The target was an unannotated protein from an Acidimicrobiales bacterium.

Target sequence: MARCVEIKAEVVSSDEREGGRRAILNYGHTLAHAIEIVGDYSLRHGEAVGVGLVYAAEVAARLGRIDAARVAQHRAVVSGYDLSTTVPVELATEDLIALFARDKKALDGVTFVLDGPNGVETVTGVAPEILRDAMEATR

Starting minibinder sequence: MNLYEKITYESLLDYLKIITKKHPPDSDEFYSRMRRLNELLKKLNAEQLREIAEALKKAVEFYDKRADEEEGFYTHVALAKMYKKAEKKLAAQ

The predicted pose of the binder on its target:
């Protein structure tokens, strides 16, 4: 619990907007939830969140929301807490991505909490290709 | 099952009842408790498996109605998977 809050505080150090507080609570959780469920809880929650934060940074970079230095900062902070920064190789990309969609009735892509120029915020419509590319970059 | 594990089991059973009254559960606590339950399932006897499966079933039904919400969706998926595991182990008794 405390480690997740500290990590998020360090990686979300730029101009955070007042309206981003709820988004910060869920930052890194989309992939973290999938890893825990698909991986049958082999990773602890804090470990899964650490990987989830790096993954979210890789997604944000591919959307042009942050630069490579911010992605590297996410990795450095997470690894500095002695946490893994890579998705376990045994967890299939498609199994993890299948859990990202809340409701598939609209073909508008997946919603993520992502870092950006205005701090972390909810971003909708993330394309599957970006999700897969970011997954490979986070292995 | 040792005394610590039995106390942990009873705590998990009570937790499943609590989360059907307060949505969404704290994410860190919820996933930590699901990890603990996943470990204990291997050690439960048939009566305990029936007991935890019934609690899981009620929790799944509660969160099925909340699956449109982000946290409700993941809570529902996690609970449903755990319920299926409990049922499978019970059937193997």
């Amino acid at each position: 619990m405390a480690r997740c809050v500290e990590i998020k505080a360090e990686v979300v150090s730029s101009d955070e907007r007042e309206g981003g507080r709820r988004a910060i609570l869920n930052y890194g959780h989309t992939l973290a939830h999938a890893i825990e469920i698909v991986g049958d809880y082999s990773l602890r929650h804090g470990e899964a969140v650490g990987v989830g934060l790096v993954y979210a940074a890789e997604v944000a970079a591919r959307l042009g929301r942050i630069d490579a230095a911010r992605v590297a900062q996410h990795r450095a902070v997470v690894s500095g807490y002695d946490l893994s920064t890579t998705v376990p190789v045994e967890l299939a990309t498609e199994d993890l991505i299948a859990l990202f969609a809340r409701d598939k009735k609209a073909l508008d892509g997946v919603t993520f909490v992502l870092d950006g120029p205005n701090g972390v915020e909810t971003v909708t419509g993330v394309a599957p290709e970006i999700l897969r590319d970011a997954m490979e970059a986070t292995r | 099952m040792n005394l610590y594990e039995k106390i942990t089991y009873e705590s998990l059973l009570d937790y499943l009842k609590i989360i059907t009254k307060k949505h969404p559960p704290d994410s860190d606590e919820f996933y930590s408790r699901m990890r603990r339950l996943n470990e204990l399932l291997k050690k439960l006897n048939a009566e305990q498996l029936r007991e935890i499966a019934e609690a899981l079933k009620k929790a799944v039904e509660f969160y099925d109605k909340r699956a449109d919400e982000e946290e409700g969706f993941y809570t529902h998926v996690a609970l449903a998977k755990m319920y299926k595991k409990a049922e499978k182990k019970l059937a193997a008794q």

All structures and binding effects described here were computed, and none was measured.

Trial 1 made the substitution D26N in a binder loop, where the aspartate had no lasting contact with the target. With D26N in place, the target was predicted to be engaged about as well as by the parent, which was still the starting design. The asparagine only grazed target M1, so the lost charge probably mattered little at this edge of the interface. The substitution was not kept.

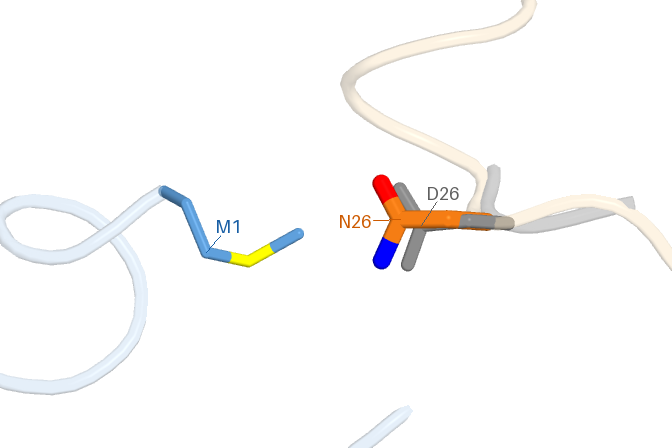
D26N near target M1, with the old side chain in gray, the new one in orange and the target's residues in blue. The close-ups each come from a single predicted structure, whose polar contacts are dashed; the text counts only contacts that most of the models share.

Trial 2 tested Y31N in binder helix 2, where the tyrosine lay against target H33, E36, I37 and H45. The Y31N variant was expected to show weaker binding than the parent. It could not be placed on the target with confidence. A short amide presumably could not cover the surface that the aromatic ring had spanned, and Y31 stayed.

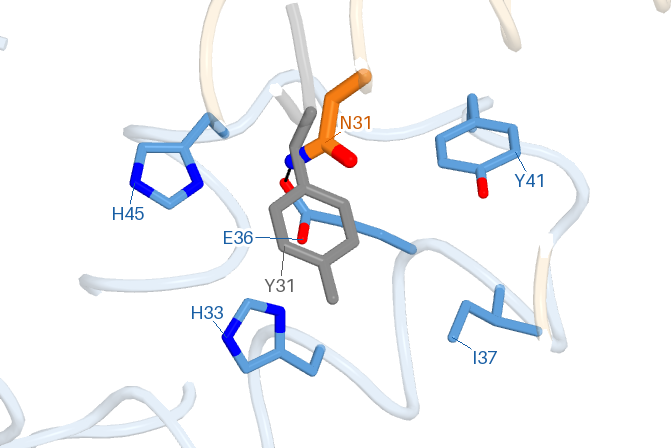
Y31N with target H33, E36, I37, Y41 and H45.

Trial 3 combined D28G, E71D, G72P and H76Y. Binder D28, in helix 2, rested against target M1 and H45 and hydrogen-bonded to the latter. In helix 4, E71 brushed target N26, H29 and H33, while G72 and H76 made no consistent contact. The predicted effect of the set on binding was neutral. G28 only skimmed target H45, D71 stayed loosely near target N26 and H33, and P72 and Y76 remained off the interface. Elsewhere, binder Y31 reached target Y41 and binder K81 formed a salt bridge with target D40. These gains may have offset the lost hydrogen bond. The parent was unchanged.

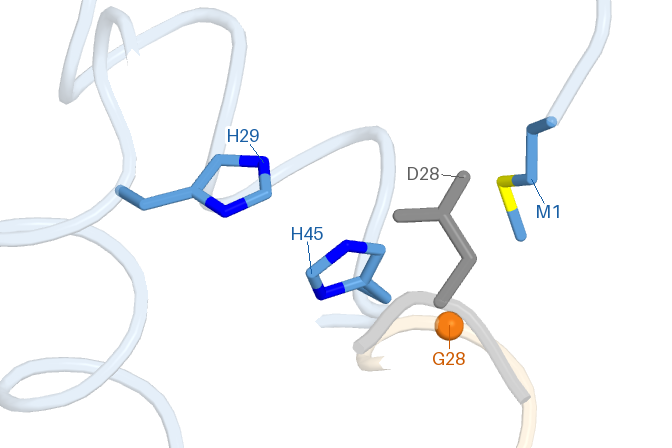
D28G with target M1, H29 and H45.

Trial 4 introduced E69A at a binder loop position that had no regular contact with the target. Modelled binding for the E69A variant came out at parity with the parent. The alanine made no contact either, which suggested that the interface had little use for this side chain. It was not carried forward.

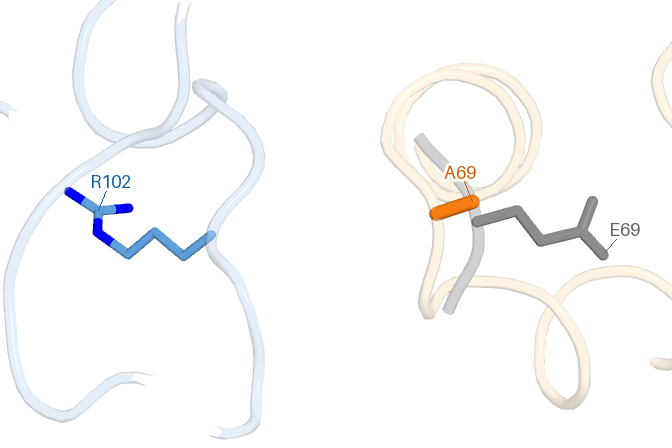
E69A with target R102.

Trial 5 paired D28G with N38H, both in binder helix 2. D28 had its contacts with target M1 and H45, and N38 hydrogen-bonded to the backbone of target D40 and leaned on target Y41. Computed against the parent, the outcome was positive for binding. G28 only lightly touched target M1 and H45, and H38 settled against target D40. Binder Y31 gained contact with target Y41, while binder K81 added a hydrogen bond to the backbone of target V38 and a salt bridge to D40. Removing the aspartate may have let the helix sit differently, with the histidine ring offering a broader surface, but neither substitution was tested alone. This variant became the parent.

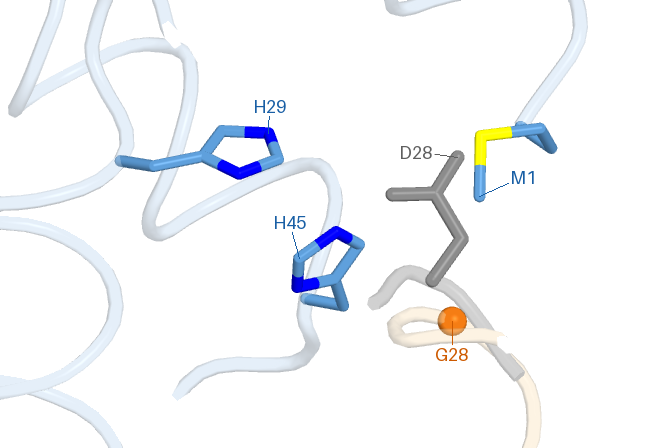
D28G with target M1, H29 and H45.

Trial 6 made Y74L and V77I in binder helix 4. Y74 lay against target H33 and L99 and hydrogen-bonded to the L99 backbone, and V77 sat on target I37. Predicted binding of the target deteriorated after these substitutions. L74 still met H33 and L99 but had no hydroxyl for the hydrogen bond, and I77 contacted L99 in place of I37. Either change could have caused the loss, and both were dropped.

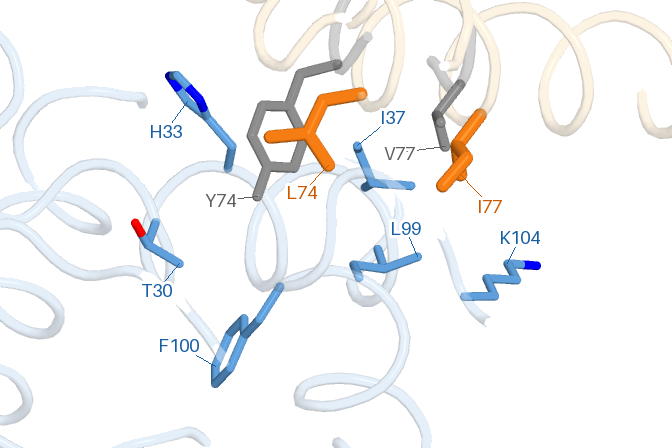
Y74L and V77I with target T30, H33, I37, L99, F100 and K104.

Trial 7 tested F73S in binder helix 4, where the phenyl ring rested against target R102. With F73S in place, the target was predicted to be engaged far worse than by the parent. No reliable binding arrangement emerged. An aromatic face suits the long, flat side chain of arginine, and serine was probably too small and polar to replace it. F73 was retained.

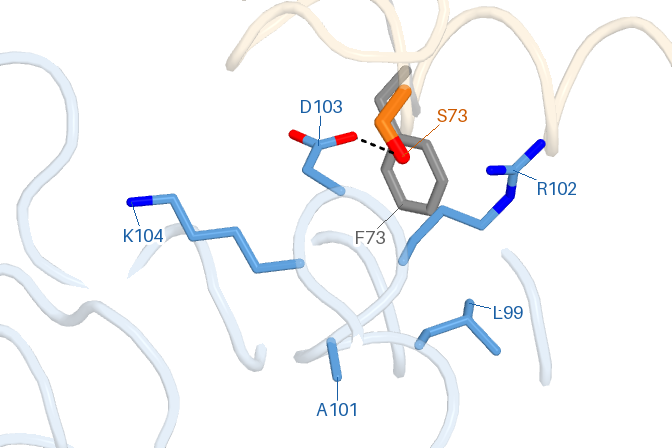
F73S with target L99, A101, R102, D103 and K104.

Trial 8 combined S27A, Y31A, E71Q and M82R. Binder Y31 hydrogen-bonded to target H33 and lay against H33, E36, I37 and Y41. The others made only glancing contacts with the target: S27 with H33 and H45, E71 with N26, H29 and H33, and M82 with Y41. This variant was expected to bind much more weakly than the parent. Its position on the target was left uncertain. Given trial 2, removal of the Y31 ring was the likeliest cause, although the other substitutions could have contributed. None was kept.

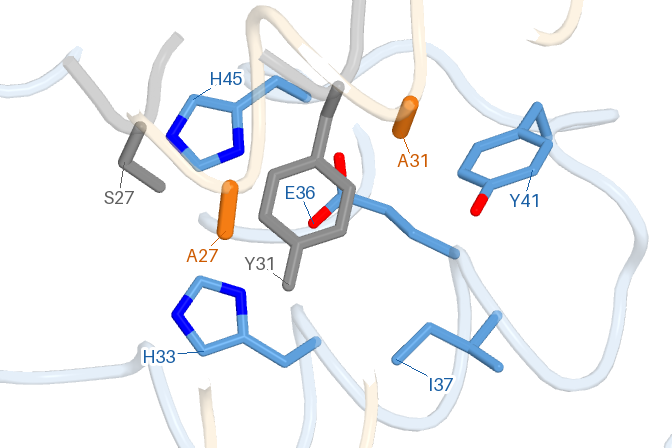
Y31A and S27A, with the variant laid onto the parent's pose beside target H33, E36, I37, Y41 and H45.

Trial 9 made H38F in binder helix 2, where the histidine rested on target D40. The computed effect of H38F on binding was neutral. Phenylalanine lay against the same residue, so the contact seemed to depend more on a flat ring than on histidine's polar nitrogens. The parent kept H38.

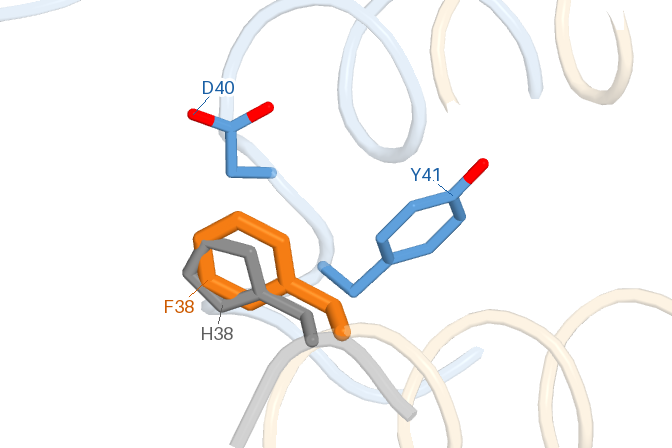
H38F with target D40 and Y41.

Trial 10 tested S27L in binder helix 2, where the serine only just reached target H33 and H45. When binding was modelled for the S27L variant, the result was a gain over the parent. The leucine pressed against target H33, although binder R35 lost its contact with target R44. The larger nonpolar side chain probably filled space beside the histidine ring that serine had left open. S27L was carried forward.

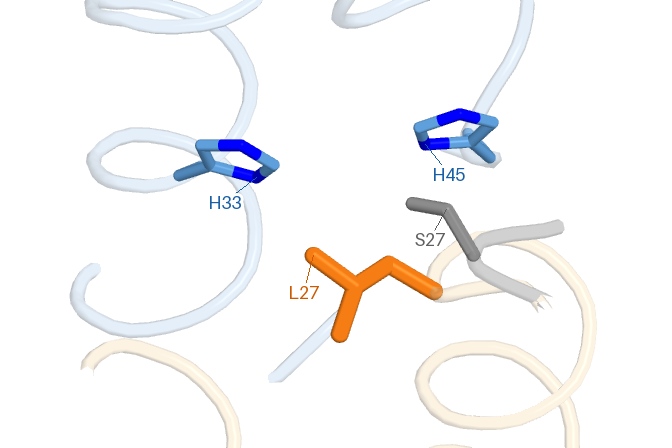
S27L with target H33 and H45.

Trial 11 paired M34L in binder helix 2 with E70R in helix 4. M34 lay against target Y41, and E70 hydrogen-bonded to target H33 and touched target R102. Computed against the parent, the pair was negative for binding. L34 still met Y41. R70 traded the glutamate's partners for a hydrogen bond to target T30 and a salt bridge to target D103, and binder Y74 lost its hydrogen bond to the target L99 backbone. The new salt bridge may not have repaid those losses, or the branched leucine may have fitted less well than methionine. Both substitutions were discarded.

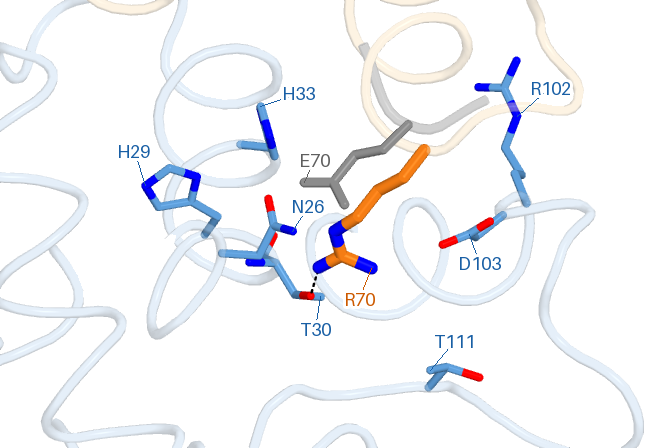
E70R with target N26, H29, T30, H33, R102, D103 and T111.

Trial 12 combined R35W and E70D. Binder R35, in helix 2, lay along target Y41 and close to the like charge of target R44, while binder E70 contacted target H33 and R102 as before. Predicted binding deteriorated sharply after these substitutions. The variant had no dependable placement, so no new contacts could be read. Tryptophan may have been too bulky beside Y41, or aspartate too short to reach the glutamate's partners. The parent stayed as it was.

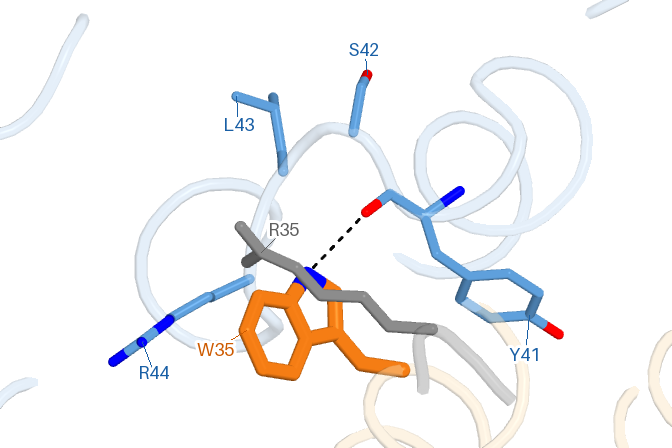
R35W with target Y41, S42, L43 and R44.

Trial 13 made F73W, changing the binder ring that lay against target R102. With F73W in place, the target was predicted to be engaged better than by the parent. The tryptophan hydrogen-bonded to the backbone of target L99 and rested on target A101, and binder Y31 gained contact with target H45. Binder E70 lost its contact with target R102, and binder K81 its hydrogen bond to target V38. Together with F73S, this suggested that the position rewarded a large aromatic surface, with the indole NH as a possible extra benefit. F73W joined the parent.

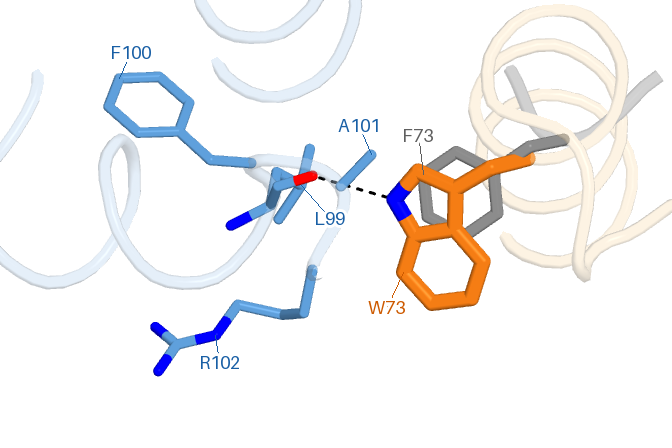
F73W with target L99, F100, A101 and R102.

Trial 14 tested E71D alone, in binder helix 4, where the glutamate now had no persistent contact with the target. The E71D variant was expected to show much weaker binding than the parent. The aspartate merely brushed target N26 and H33. The contacts did not explain so large a loss, particularly as the same substitution had been part of the neutral set in trial 3. It was not adopted from this trial.

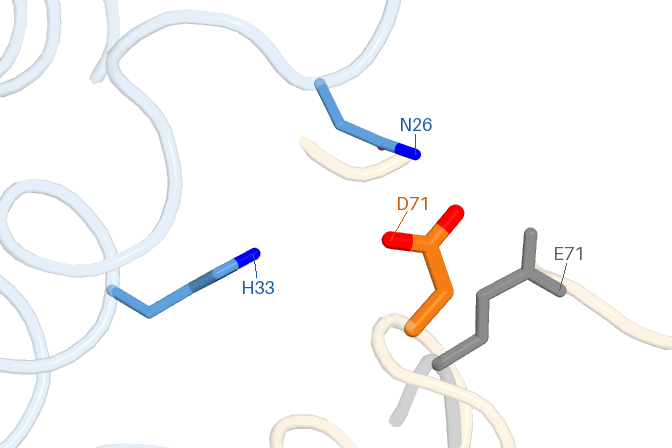
E71D with target N26 and H33.

Trial 15 combined D14R in binder helix 1 with E71D, A80S and M82E in helix 4. D14, E71 and A80 had no lasting contact with the target, and M82 grazed target Y41. The predicted effect of the set on binding was positive. D71 now hydrogen-bonded to target H33. E82 lay against target Y41 and hydrogen-bonded to it, despite being near the like charge of target D40, while R14 and S80 stayed off the interface. Binder H38 also gained contact with Y41, and the backbone of binder A67 hydrogen-bonded to target R102. Binder W73 lost its contacts with target L99 and A101, and binder V77 its contact with L99.

The new hydrogen bonds may have outweighed those losses, but no single substitution could be credited. The contrast with trial 14 suggested that the effect of D71 depended on the rest of the binder. All four substitutions passed into the parent.

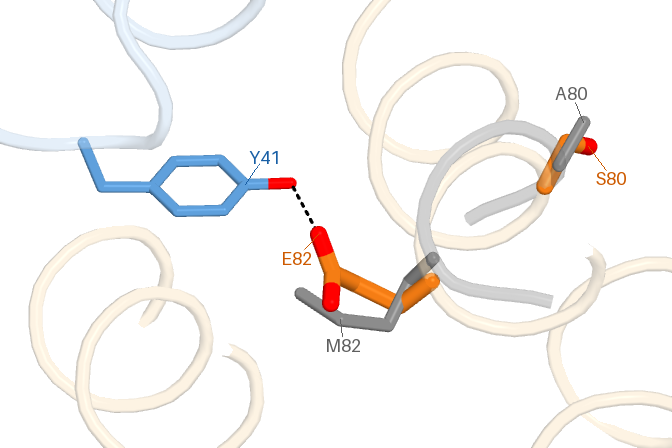
M82E and A80S with target Y41.

Trial 16 made E61A in binder helix 3, at a position out of regular contact with the target. Modelled binding for the E61A variant was level with the parent. The alanine was equally remote from the interface, which probably accounted for the lack of effect. E61 was left in place.

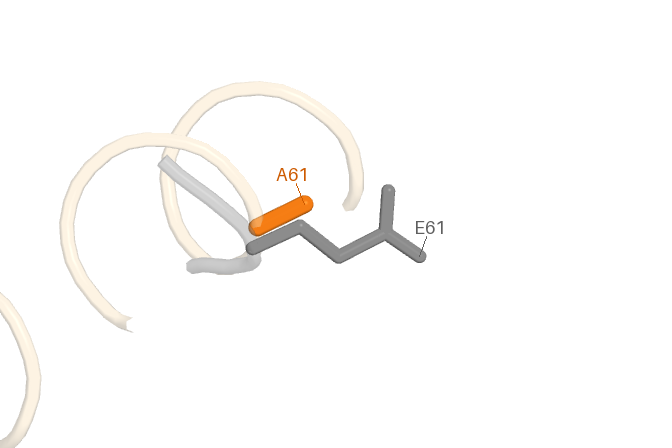
E61A, with no target residue close enough to be drawn.

Trial 17 tested Y31S. The binder tyrosine hydrogen-bonded to target H33 and lay against H33, E36, Y41 and H45. Computed against the parent, the outcome was strongly negative for binding. The serine hydrogen-bonded to target E36 and touched H45, but no longer reached H33 or Y41. Binder L27 lost contact with target H45 and binder H38 with target Y41, and the hydrogen bond from binder A67 to target R102 disappeared. New contacts arose from binder R35 to the Y41 backbone and from binder D64 and A67 to R102, but apparently could not replace the ring. Y31 was retained.

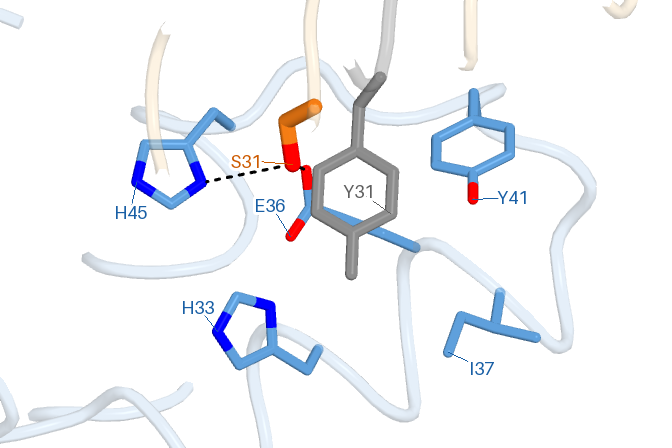
Y31S with target H33, E36, I37, Y41 and H45.

The best design overall was the variant from trial 15, carrying D14R, S27L, D28G, N38H, E71D, F73W, A80S and M82E. It was predicted to bind far better than the starting design, with a confidently modelled interface.

Final sequence: MNLYEKITYESLLRYLKIITKKHPPDLGEFYSRMRRLHELLKKLNAEQLREIAEALKKAVEFYDKRADEEDGWYTHVALSKEYKKAEKKLAAQ

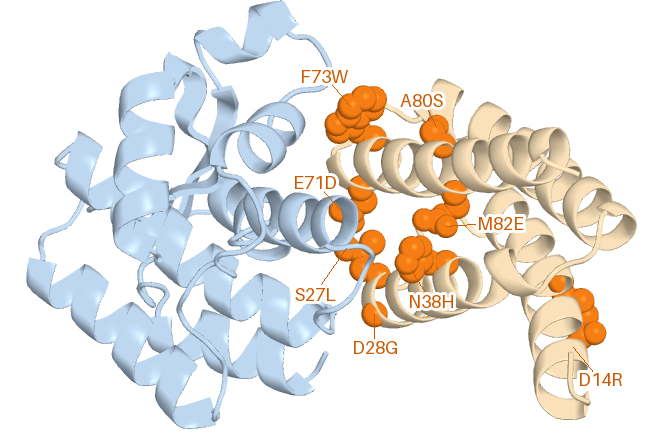
The whole final complex, with the target in pale blue, the binder in pale orange and the side chains that differ from the start as orange spheres.

The predictions favored a binder whose helices 2 and 4 covered target H33, I37 and Y41 and reached across to L99 and R102. The best-supported needs were for large side chains at three binder positions. Position 31 favored its tyrosine, which spanned target H33, E36, Y41 and H45. Position 73 favored an aromatic ring near target R102, with tryptophan ahead of phenylalanine. Position 27 favored leucine over serine against target H33 and H45. At position 38, beside target D40, histidine and phenylalanine served about equally.

The remaining interface positions were tested only in combination or not at all, apart from 71. In the final model, binder Y74, V77 and A78 covered target I37, with Y74 also bonding to the L99 backbone, and binder M34, R35 and E82 met target Y41. Binder K81 and K85 supplied positive charge for target D40, while the acidic E70 and D71 hydrogen-bonded to target T30 and H33, respectively.

The predictions argued most clearly against small side chains at binder positions 31 and 73. They also disfavored the pairs Y74L with V77I, M34L with E70R, and R35W with E70D, as well as E71D without its accompanying substitutions. Single substitutions at the peripheral or distant positions 26, 61 and 69 offered no predicted gain.